A nanobody against ribosomal protein uS15

The surface covered by the binder lay across the helices of bacterial small ribosomal subunit protein uS15 and extended onto loops near both ends of the chain. It mixed hydrophobic side chains with glutamates, glutamines and arginines. All structures and binding outcomes described here were predicted by computation, and none was measured in an assay.

Target sequence: MLTKEQKDEISKEFGKNEGDTGSTEVQIALLSARITYLTEHLQQQPKDFSSRRGLLKLVGQRRNFLNYLKSRNLSSYDTIIQRLAIRRQVSG

Starting nanobody: QVQLQESGGGLVQPGGSLRLSCAASGSSISPNIMGWYRQPPGKQREWVATINNDGFTNYADSVKGRFAISRDNAKNTVYLQMNDLKPEDTAVYYCNALRYTTYSWGQGTQVTVSS

The two are predicted to dock like this:
Amino acid sequence: MLTKEQKDEISKEFGKNEGDTGSTEVQIALLSARITYLTEHLQQQPKDFSSRRGLLKLVGQRRNFLNYLKSRNLSSYDTIIQRLAIRRQVSG
Amino acid sequence: QVQLQESGGGLVQPGGSLRLSCAASGSSISPNIMGWYRQPPGKQREWVATINNDGFTNYADSVKGRFAISRDNAKNTVYLQMNDLKPEDTAVYYCNALRYTTYSWGQGTQVTVSS
């Protein structure tokens, strides 16, 4: 669960600045955090199939945002995948 | 809560090498992403390199082939091996870590490349 402070920190790092929590870059960063939470949860609880399905949904959502960002702003796309250590998708 | 402590900075001649270290403490779980940024004199902080829990690495074009990021998950420590240093590499180097949504930054360590 994300605290207000955590959301604000992500917005400051990836957003257009103060109060902009809706930009594509911020959404990718928030999805990446949720993906990390579920990934670590599933390492401890590998038979939690509901969370596994939720993880796959989040990964798909992040891919959609990344594809959108790549088509609209390739420089920002490159920066976000580098900063978040996301593998560049070659096929899919 | 993760606390970051950088070390290894200093003065070095062009062509020299330095190894920076950044130890993360205050959590028994490794950060999922660790990285290095730098702030050259009079410029904005810029990204240098990142590494994730799986060992996947990324580098800025300006340092690729000369710098190597690595991590020791047992020690929660990230390293930056800097080879073939140039005056343009002079900067304060900052370690950062991301655990879920919490970003943590170190205090920075000065690297000066000069004759």

Residues are numbered sequentially along each chain, not by an antibody convention. Each variant was made by mutating the incumbent, the best binder up to that point.

1. Phe56→Tyr altered a CDR2 ring that rested against target Ala85, Ile86 and Arg87. Predicted binding moved neither up nor down, and the incumbent stayed. Tyrosine kept the same partners, suggesting that its hydroxyl added little.

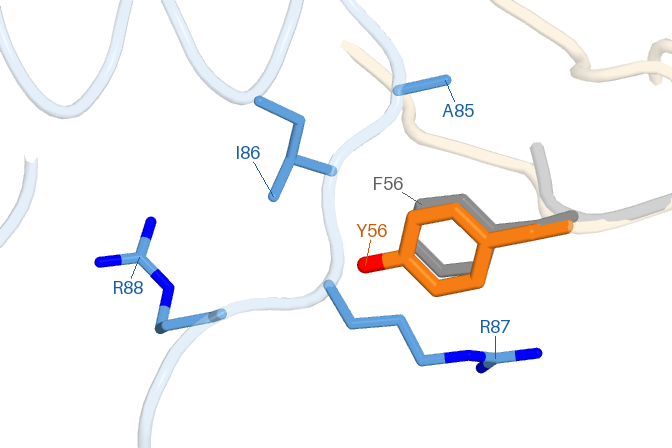
Phe56→Tyr beside target Ala85, Ile86 and Arg87, with the old side chain gray, the new one orange and target residues blue. Here and below, any dashes link polar atoms that lie close in one sampled model; some don't hold up in repeat predictions, and the text doesn't count them.

2. Thr101→Ser changed a CDR3 residue that touched target Leu2 and Gln6 and hydrogen-bonded to the latter. Computationally, the variant bound far less favorably than the incumbent. No reliable pose emerged, so the threonine methyl may have supported this particular binding arrangement.

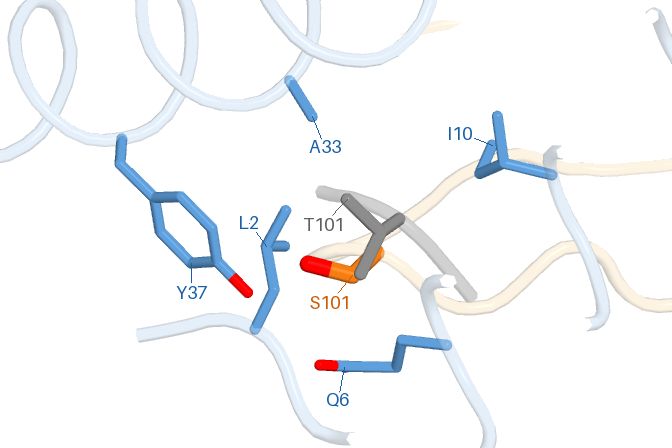
Thr101→Ser overlaid on the earlier pose, near target Leu2 and Gln6.

3. Ile33→Tyr, Tyr100→Leu and Thr101→Gln replaced residues contacting, respectively, target Leu84 and Ala85; Thr36, Tyr37 and Glu40; and Leu2 and Gln6. Against the incumbent, the prediction was far worse. The binder could not be placed with confidence, and no single mutation could be blamed.

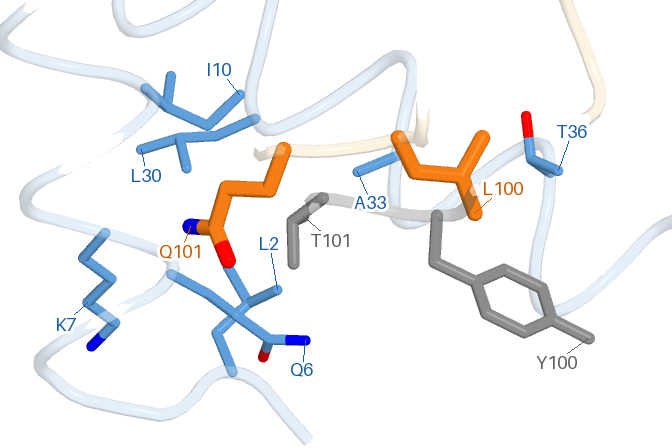
Tyr100→Leu and Thr101→Gln overlaid on the earlier pose, near target Leu2, Gln6 and Thr36.

4. Asn32→Asp put a charge on a CDR1 residue that lay against target Thr36. The mutation strengthened the modelled interaction and was carried forward. Aspartate sat near the like charge of target Glu40, normally a liability, so the contacts did not explain the gain.

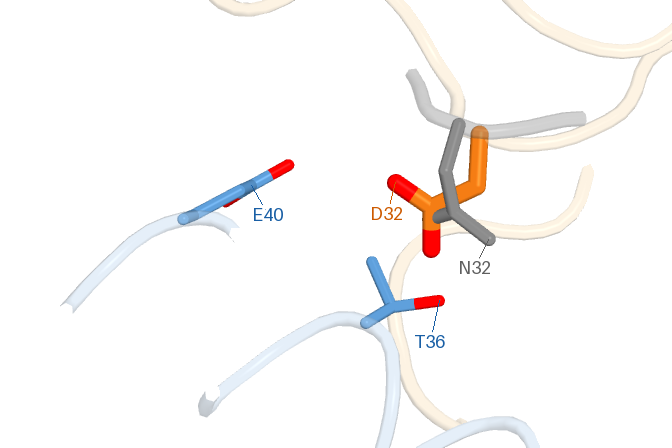
Asn32→Asp beside target Thr36 and Glu40.

5. Tyr100→Gly removed a side chain that met target Thr36 and Tyr37 and hydrogen-bonded to target Glu40. Predicted binding fell far below the incumbent's. No dependable pose remained, plausibly because ring packing was lost and glycine loosened CDR3.

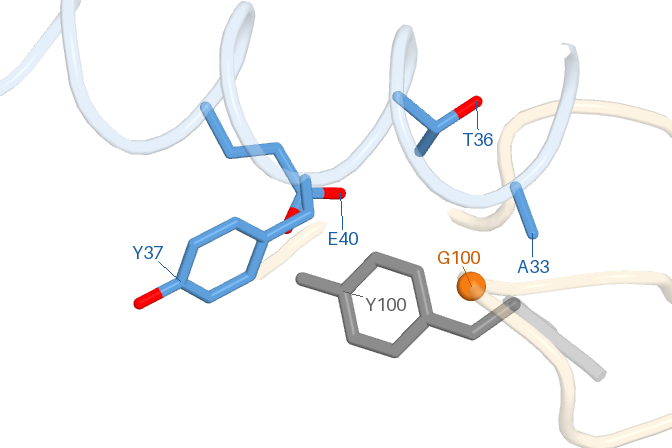
Tyr100→Gly beside target Thr36, Tyr37 and Glu40.

6. Thr50→Val, Asn58→Glu and Arg99→Lys were combined. Thr50 and Asn58 had hydrogen-bonded to the target backbone at Gln82 and Ile81, respectively, while Arg99 formed a salt bridge with target Glu40. In the computation, this binder compared very unfavorably with the incumbent. Its pose was uncertain, leaving the cause unresolved.

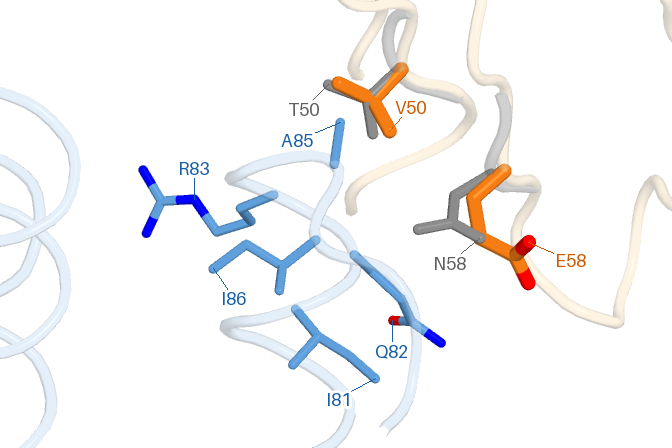
Asn58→Glu and Thr50→Val overlaid on the earlier pose, near target Ile81, Gln82 and Arg83.

7. Thr50→Tyr, Tyr100→Leu and Thr101→Trp changed residues touching, respectively, target Gln82 and Arg83; Thr36, Tyr37 and Glu40; and Leu2, Gln6 and Ile10. The predicted result was much worse than for the incumbent. No convincing complex formed; crowding by the new rings or loss of the old one could have contributed.

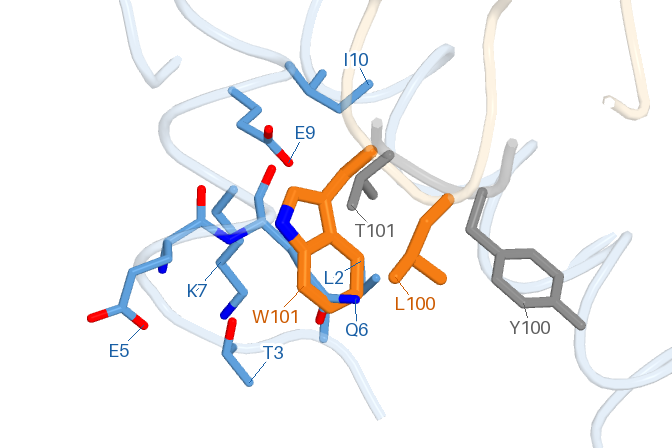
Thr101→Trp and Tyr100→Leu overlaid on the earlier pose, near target Leu2, Gln6 and Ile10.

8. Arg99→Ile, Thr101→Tyr and Tyr103→Val remodelled CDR3. Arg99 had paired with target Glu40, Thr101 had touched target Leu2, Gln6 and Ile10, and Tyr103 had met target Glu13, Phe14 and Arg83. Together the mutations weakened the modelled interaction. Ile99 made no lasting contact, Tyr101 reached target Ala33 and Arg34, and Val103 engaged target Glu9 and Glu13. The new contacts apparently did not repay those lost.

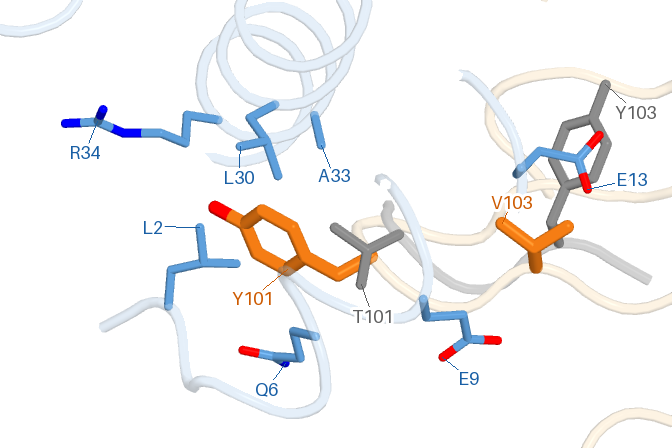
Thr101→Tyr and Tyr103→Val among target Glu9, Glu13, Ala33 and Arg34.

9. Thr50→Asp, Tyr100→Asn and Thr101→Ser placed small polar side chains at positions that had contacted the target around Gln82, Tyr37 and Gln6, respectively. In the model, binding dropped steeply from the incumbent's level. No trustworthy pose was found. Thr101→Ser had already been damaging alone, but its share here was unknown.

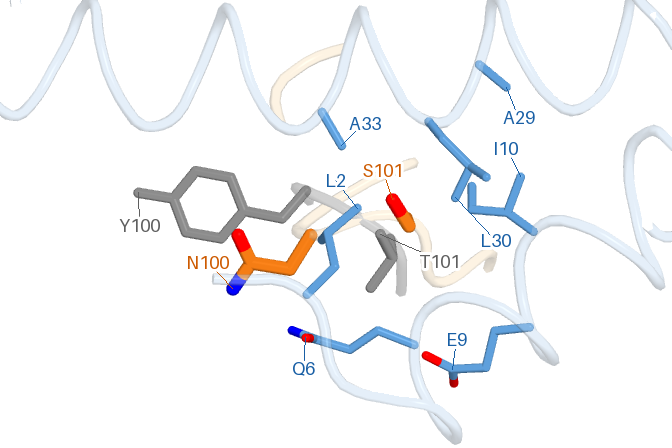
Thr101→Ser and Tyr100→Asn overlaid on the earlier pose, near target Leu2, Gln6 and Ala33.

10. Thr102→Ser trimmed a CDR3 residue that only grazed target Glu9. Computationally, the variant bound more favorably and became the incumbent. Ser102 merely brushed target Leu2 and Gln6, but the pose shifted. Binder Ser30 gained a hydrogen bond to target Glu40, and the backbone of binder Pro31 gained one to target Thr36. Binder Asp32 no longer lay near that glutamate, while binder Thr50 lost its bond to target Gln82. The benefit was probably indirect, arising from this reseating.

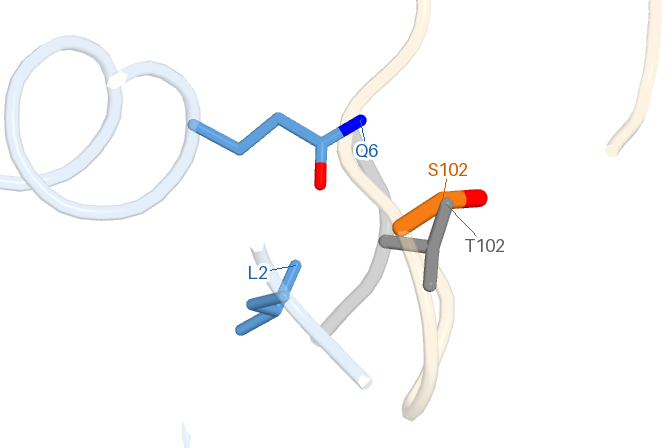
Thr102→Ser near target Leu2 and Gln6, with the old binder overlaid on the new pose.

11. Ser30→Asp replaced the CDR1 serine that hydrogen-bonded to target Glu40. Set against the incumbent, the prediction was worse. Asp30 held no stable contact, and the pose shifted, returning binder Asp32 to the vicinity of target Glu40 and breaking the bond between binder Pro31 and target Thr36. Repulsion between carboxylates was a likely cause.

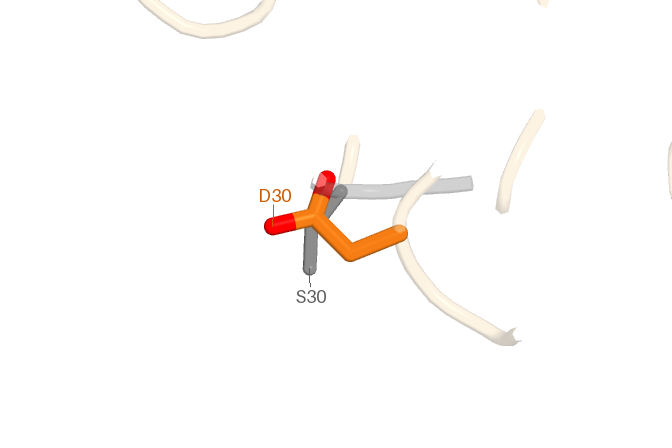
Ser30→Asp, with the old binder overlaid on the new pose.

12. Thr101→Leu enlarged a residue that now only skimmed target Met1, Leu2 and Gln6. The mutation made the computed interaction far weaker than the incumbent's. The pose could not be established; perhaps the loop had little room for leucine, although such light contacts offered no firm explanation.

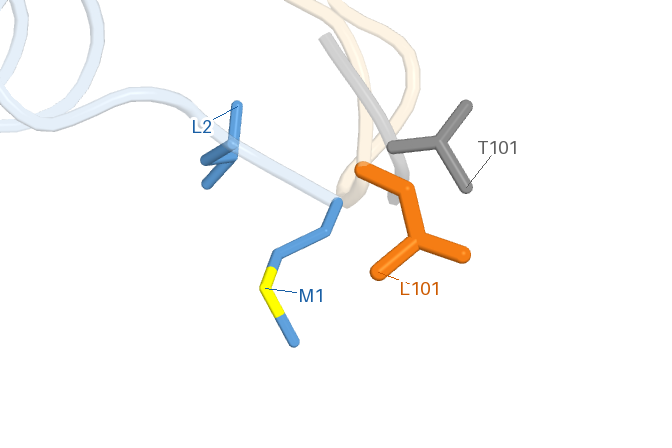
Thr101→Leu overlaid on the earlier pose, near target Met1 and Leu2.

13. Asp32→Tyr, Asn58→Ala and Arg99→Gly came together. Asp32 had no persistent partner, Asn58 lay against target Gln82 and bonded to its backbone, and Arg99 now only grazed target Leu2 and Ala33. Predicted binding rose sharply, and all three mutations were carried forward. Tyr32 still lacked a partner, Ala58 kept the packing, and Gly99 remained marginal. Elsewhere, binder Gln1 and Tyr37 gained hydrogen bonds to target Gln6 and Arg83, respectively, while binder Ser30 lost its bond. Removing negative charge from CDR1 or freeing the CDR3 backbone may have helped, but neither effect was isolated.

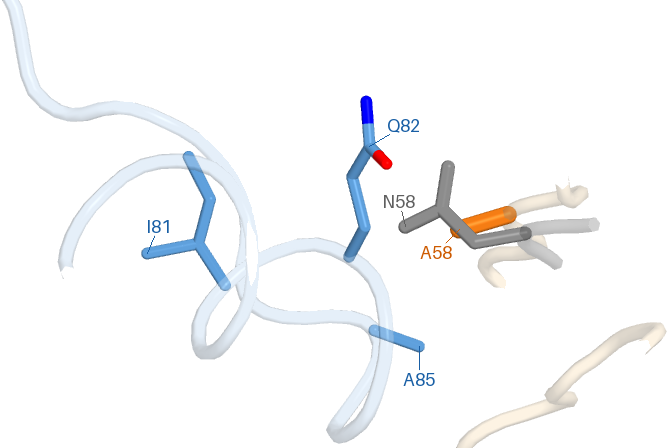
Asn58→Ala beside target Ile81, Gln82 and Ala85.

14. Thr101→Ser recurred, with threonine now lightly touching target Met1, Leu2, Gln6 and Tyr37. In the computation, the variant bound comparably to the incumbent and was not retained. Serine still brushed the first three residues. The contrast with variant 2 suggested that the methyl's value depended on the pose and surrounding sequence.

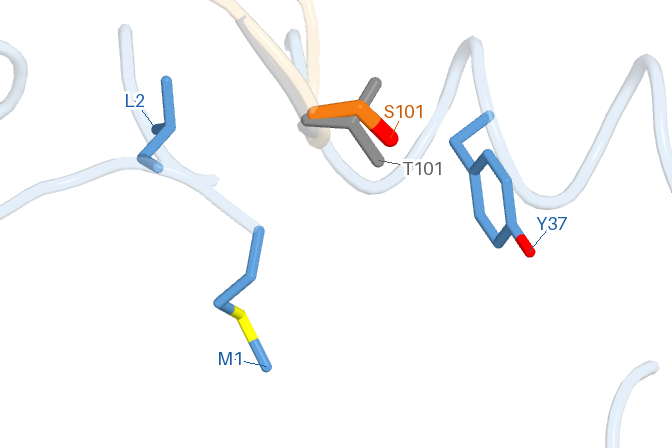
Thr101→Ser beside target Met1, Leu2 and Tyr37.

15. Tyr103→Val shortened a residue that lay across target Gln6, Glu9 and Ile10 and bonded through its backbone to that glutamine. The prediction came out far worse than the incumbent's. Valine touched only target Leu2 and Ile10, and binder Gln1 and Tyr37 lost their hydrogen bonds. The broad ring probably braced the wider interface.

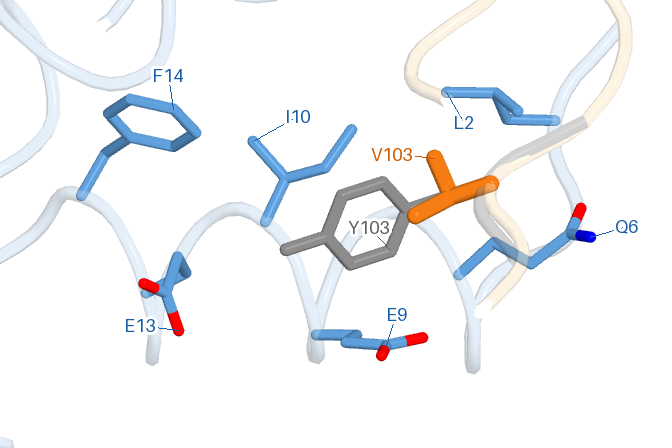
Tyr103→Val among target Leu2, Gln6, Glu9 and Ile10.

16. Ile33→Leu, Phe56→Val and Leu98→Asn altered hydrophobic residues contacting, respectively, target Ser32 and Thr36; Ala85, Ile86 and Arg87; and Ile10, Phe14 and Ala33. Relative to the incumbent, they greatly weakened the modelled interaction. Leu33 moved to target Leu84, Val56 retained only target Ala85, and Asn98 made glancing contacts. Poorer hydrophobic packing was a plausible cause, though not traceable to one mutation.

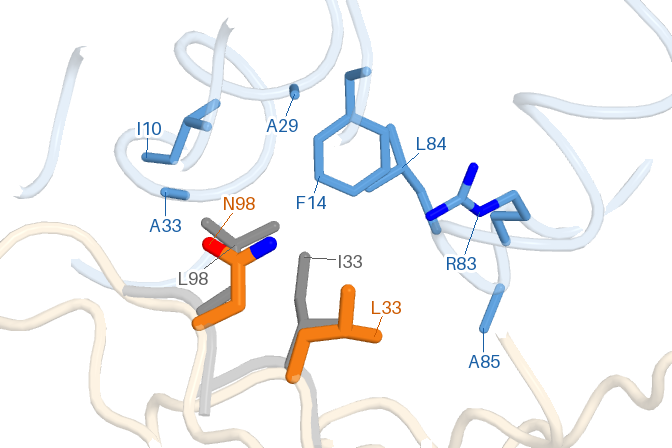
Leu98→Asn and Ile33→Leu among target Ile10, Phe14, Ala33 and Leu84.

17. Phe56→Gln, Tyr100→Met and Ser102→Asp were combined. Phe56 had covered target Ala85 to Arg87, Tyr100 now rested on target Met1, Arg34 and Tyr37, and Ser102 skimmed target Leu2 and Gln6. According to the model, binding moved sharply downward. Gln56 kept only target Arg87, Met100 scarcely reached target Gln6, and Asp102 had no consistent partner. The loss of both rings may have been responsible, although the added charge could not be excluded.

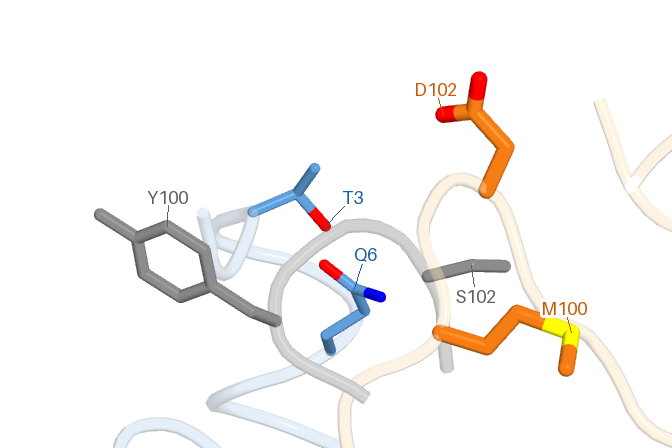
Tyr100→Met and Ser102→Asp near target Thr3 and Gln6, with the old binder overlaid on the new pose.

18. Phe56→His, Tyr100→Phe and Ser102→Tyr changed the same residues, which met the target around Ile86, Arg34 and Gln6, respectively. Computationally, this binder compared unfavorably with the incumbent. His56 lost target Ile86, Phe100 lost target Met1, and Tyr102 remained peripheral. Retaining rings may explain why the decline was smaller than in variant 17.

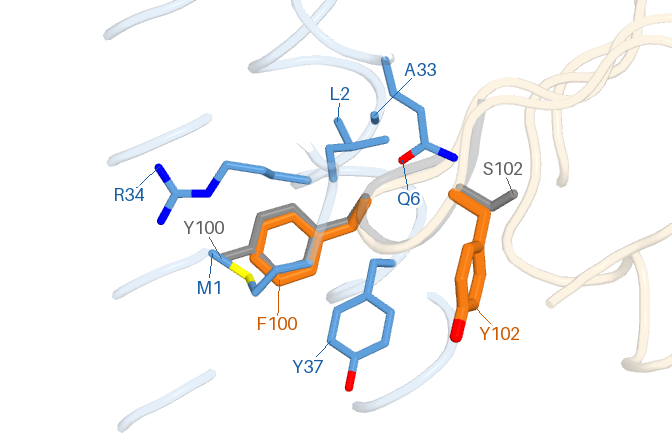
Tyr100→Phe and Ser102→Tyr among target Met1, Gln6, Arg34 and Tyr37.

19. Tyr100→Trp enlarged the ring lying against target Met1, Arg34 and Tyr37. The prediction was about equivalent, and the incumbent stayed. Tryptophan kept the latter two contacts and formed a main-chain hydrogen bond with target Leu2, while binder Pro31 lost its bond to target Thr36. Gains and losses appeared to balance.

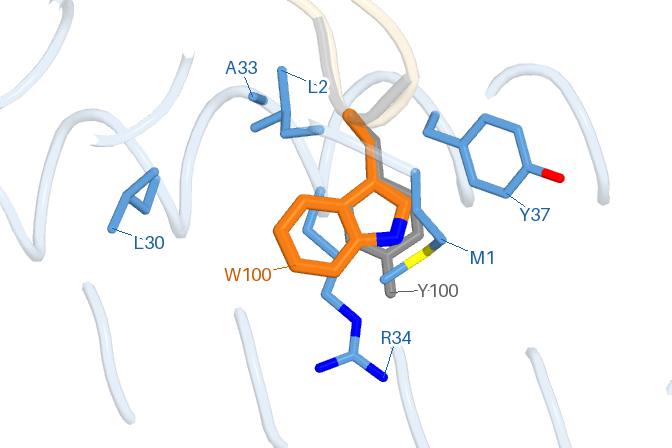
Tyr100→Trp beside target Leu2, Arg34 and Tyr37.

The best design overall was variant 13, predicted to bind far better than the starting nanobody, with a confidently modelled interface. Its net mutations were Asn32→Tyr, Asn58→Ala, Arg99→Gly and Thr102→Ser.

Final sequence: QVQLQESGGGLVQPGGSLRLSCAASGSSISPYIMGWYRQPPGKQREWVATINNDGFTAYADSVKGRFAISRDNAKNTVYLQMNDLKPEDTAVYYCNALGYTSYSWGQGTQVTVSS

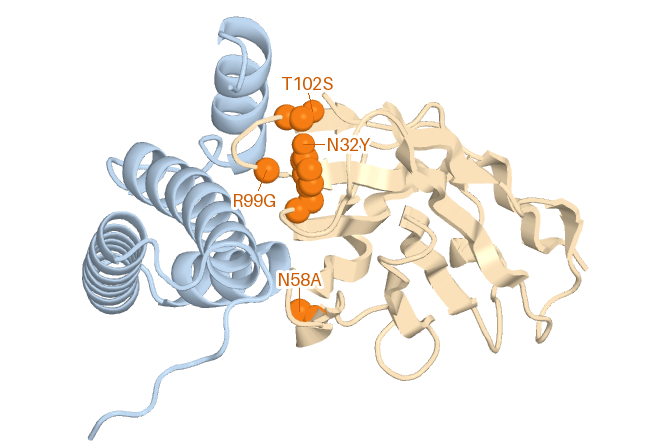
The final complex, with the target pale blue, the binder pale orange and side chains differing from the start as orange spheres.

The predictions favored a binder that laid aromatic and hydrophobic side chains across this target. The clearest needs were a large ring at position 100, tyrosine or tryptophan, against target Arg34 and Tyr37, and Tyr103 over target Gln6, Glu9 and Ile10. Phenylalanine or tyrosine suited position 56, on the target loop from Ala85 to Arg87. Binder Leu98 covered target Ile10, Phe14 and Ala33, and binder Ile33 and Thr50 added contacts, although these three were changed only in combinations.

The predictions also favored serine at 102 and, as a group, Tyr32, Ala58 and Gly99, so the starting salt bridge to target Glu40 was dispensable. They disfavored aspartate at 30, near that glutamate, as well as leucine at 101, where threonine was the safest choice, and removal of the rings at 100 or 103.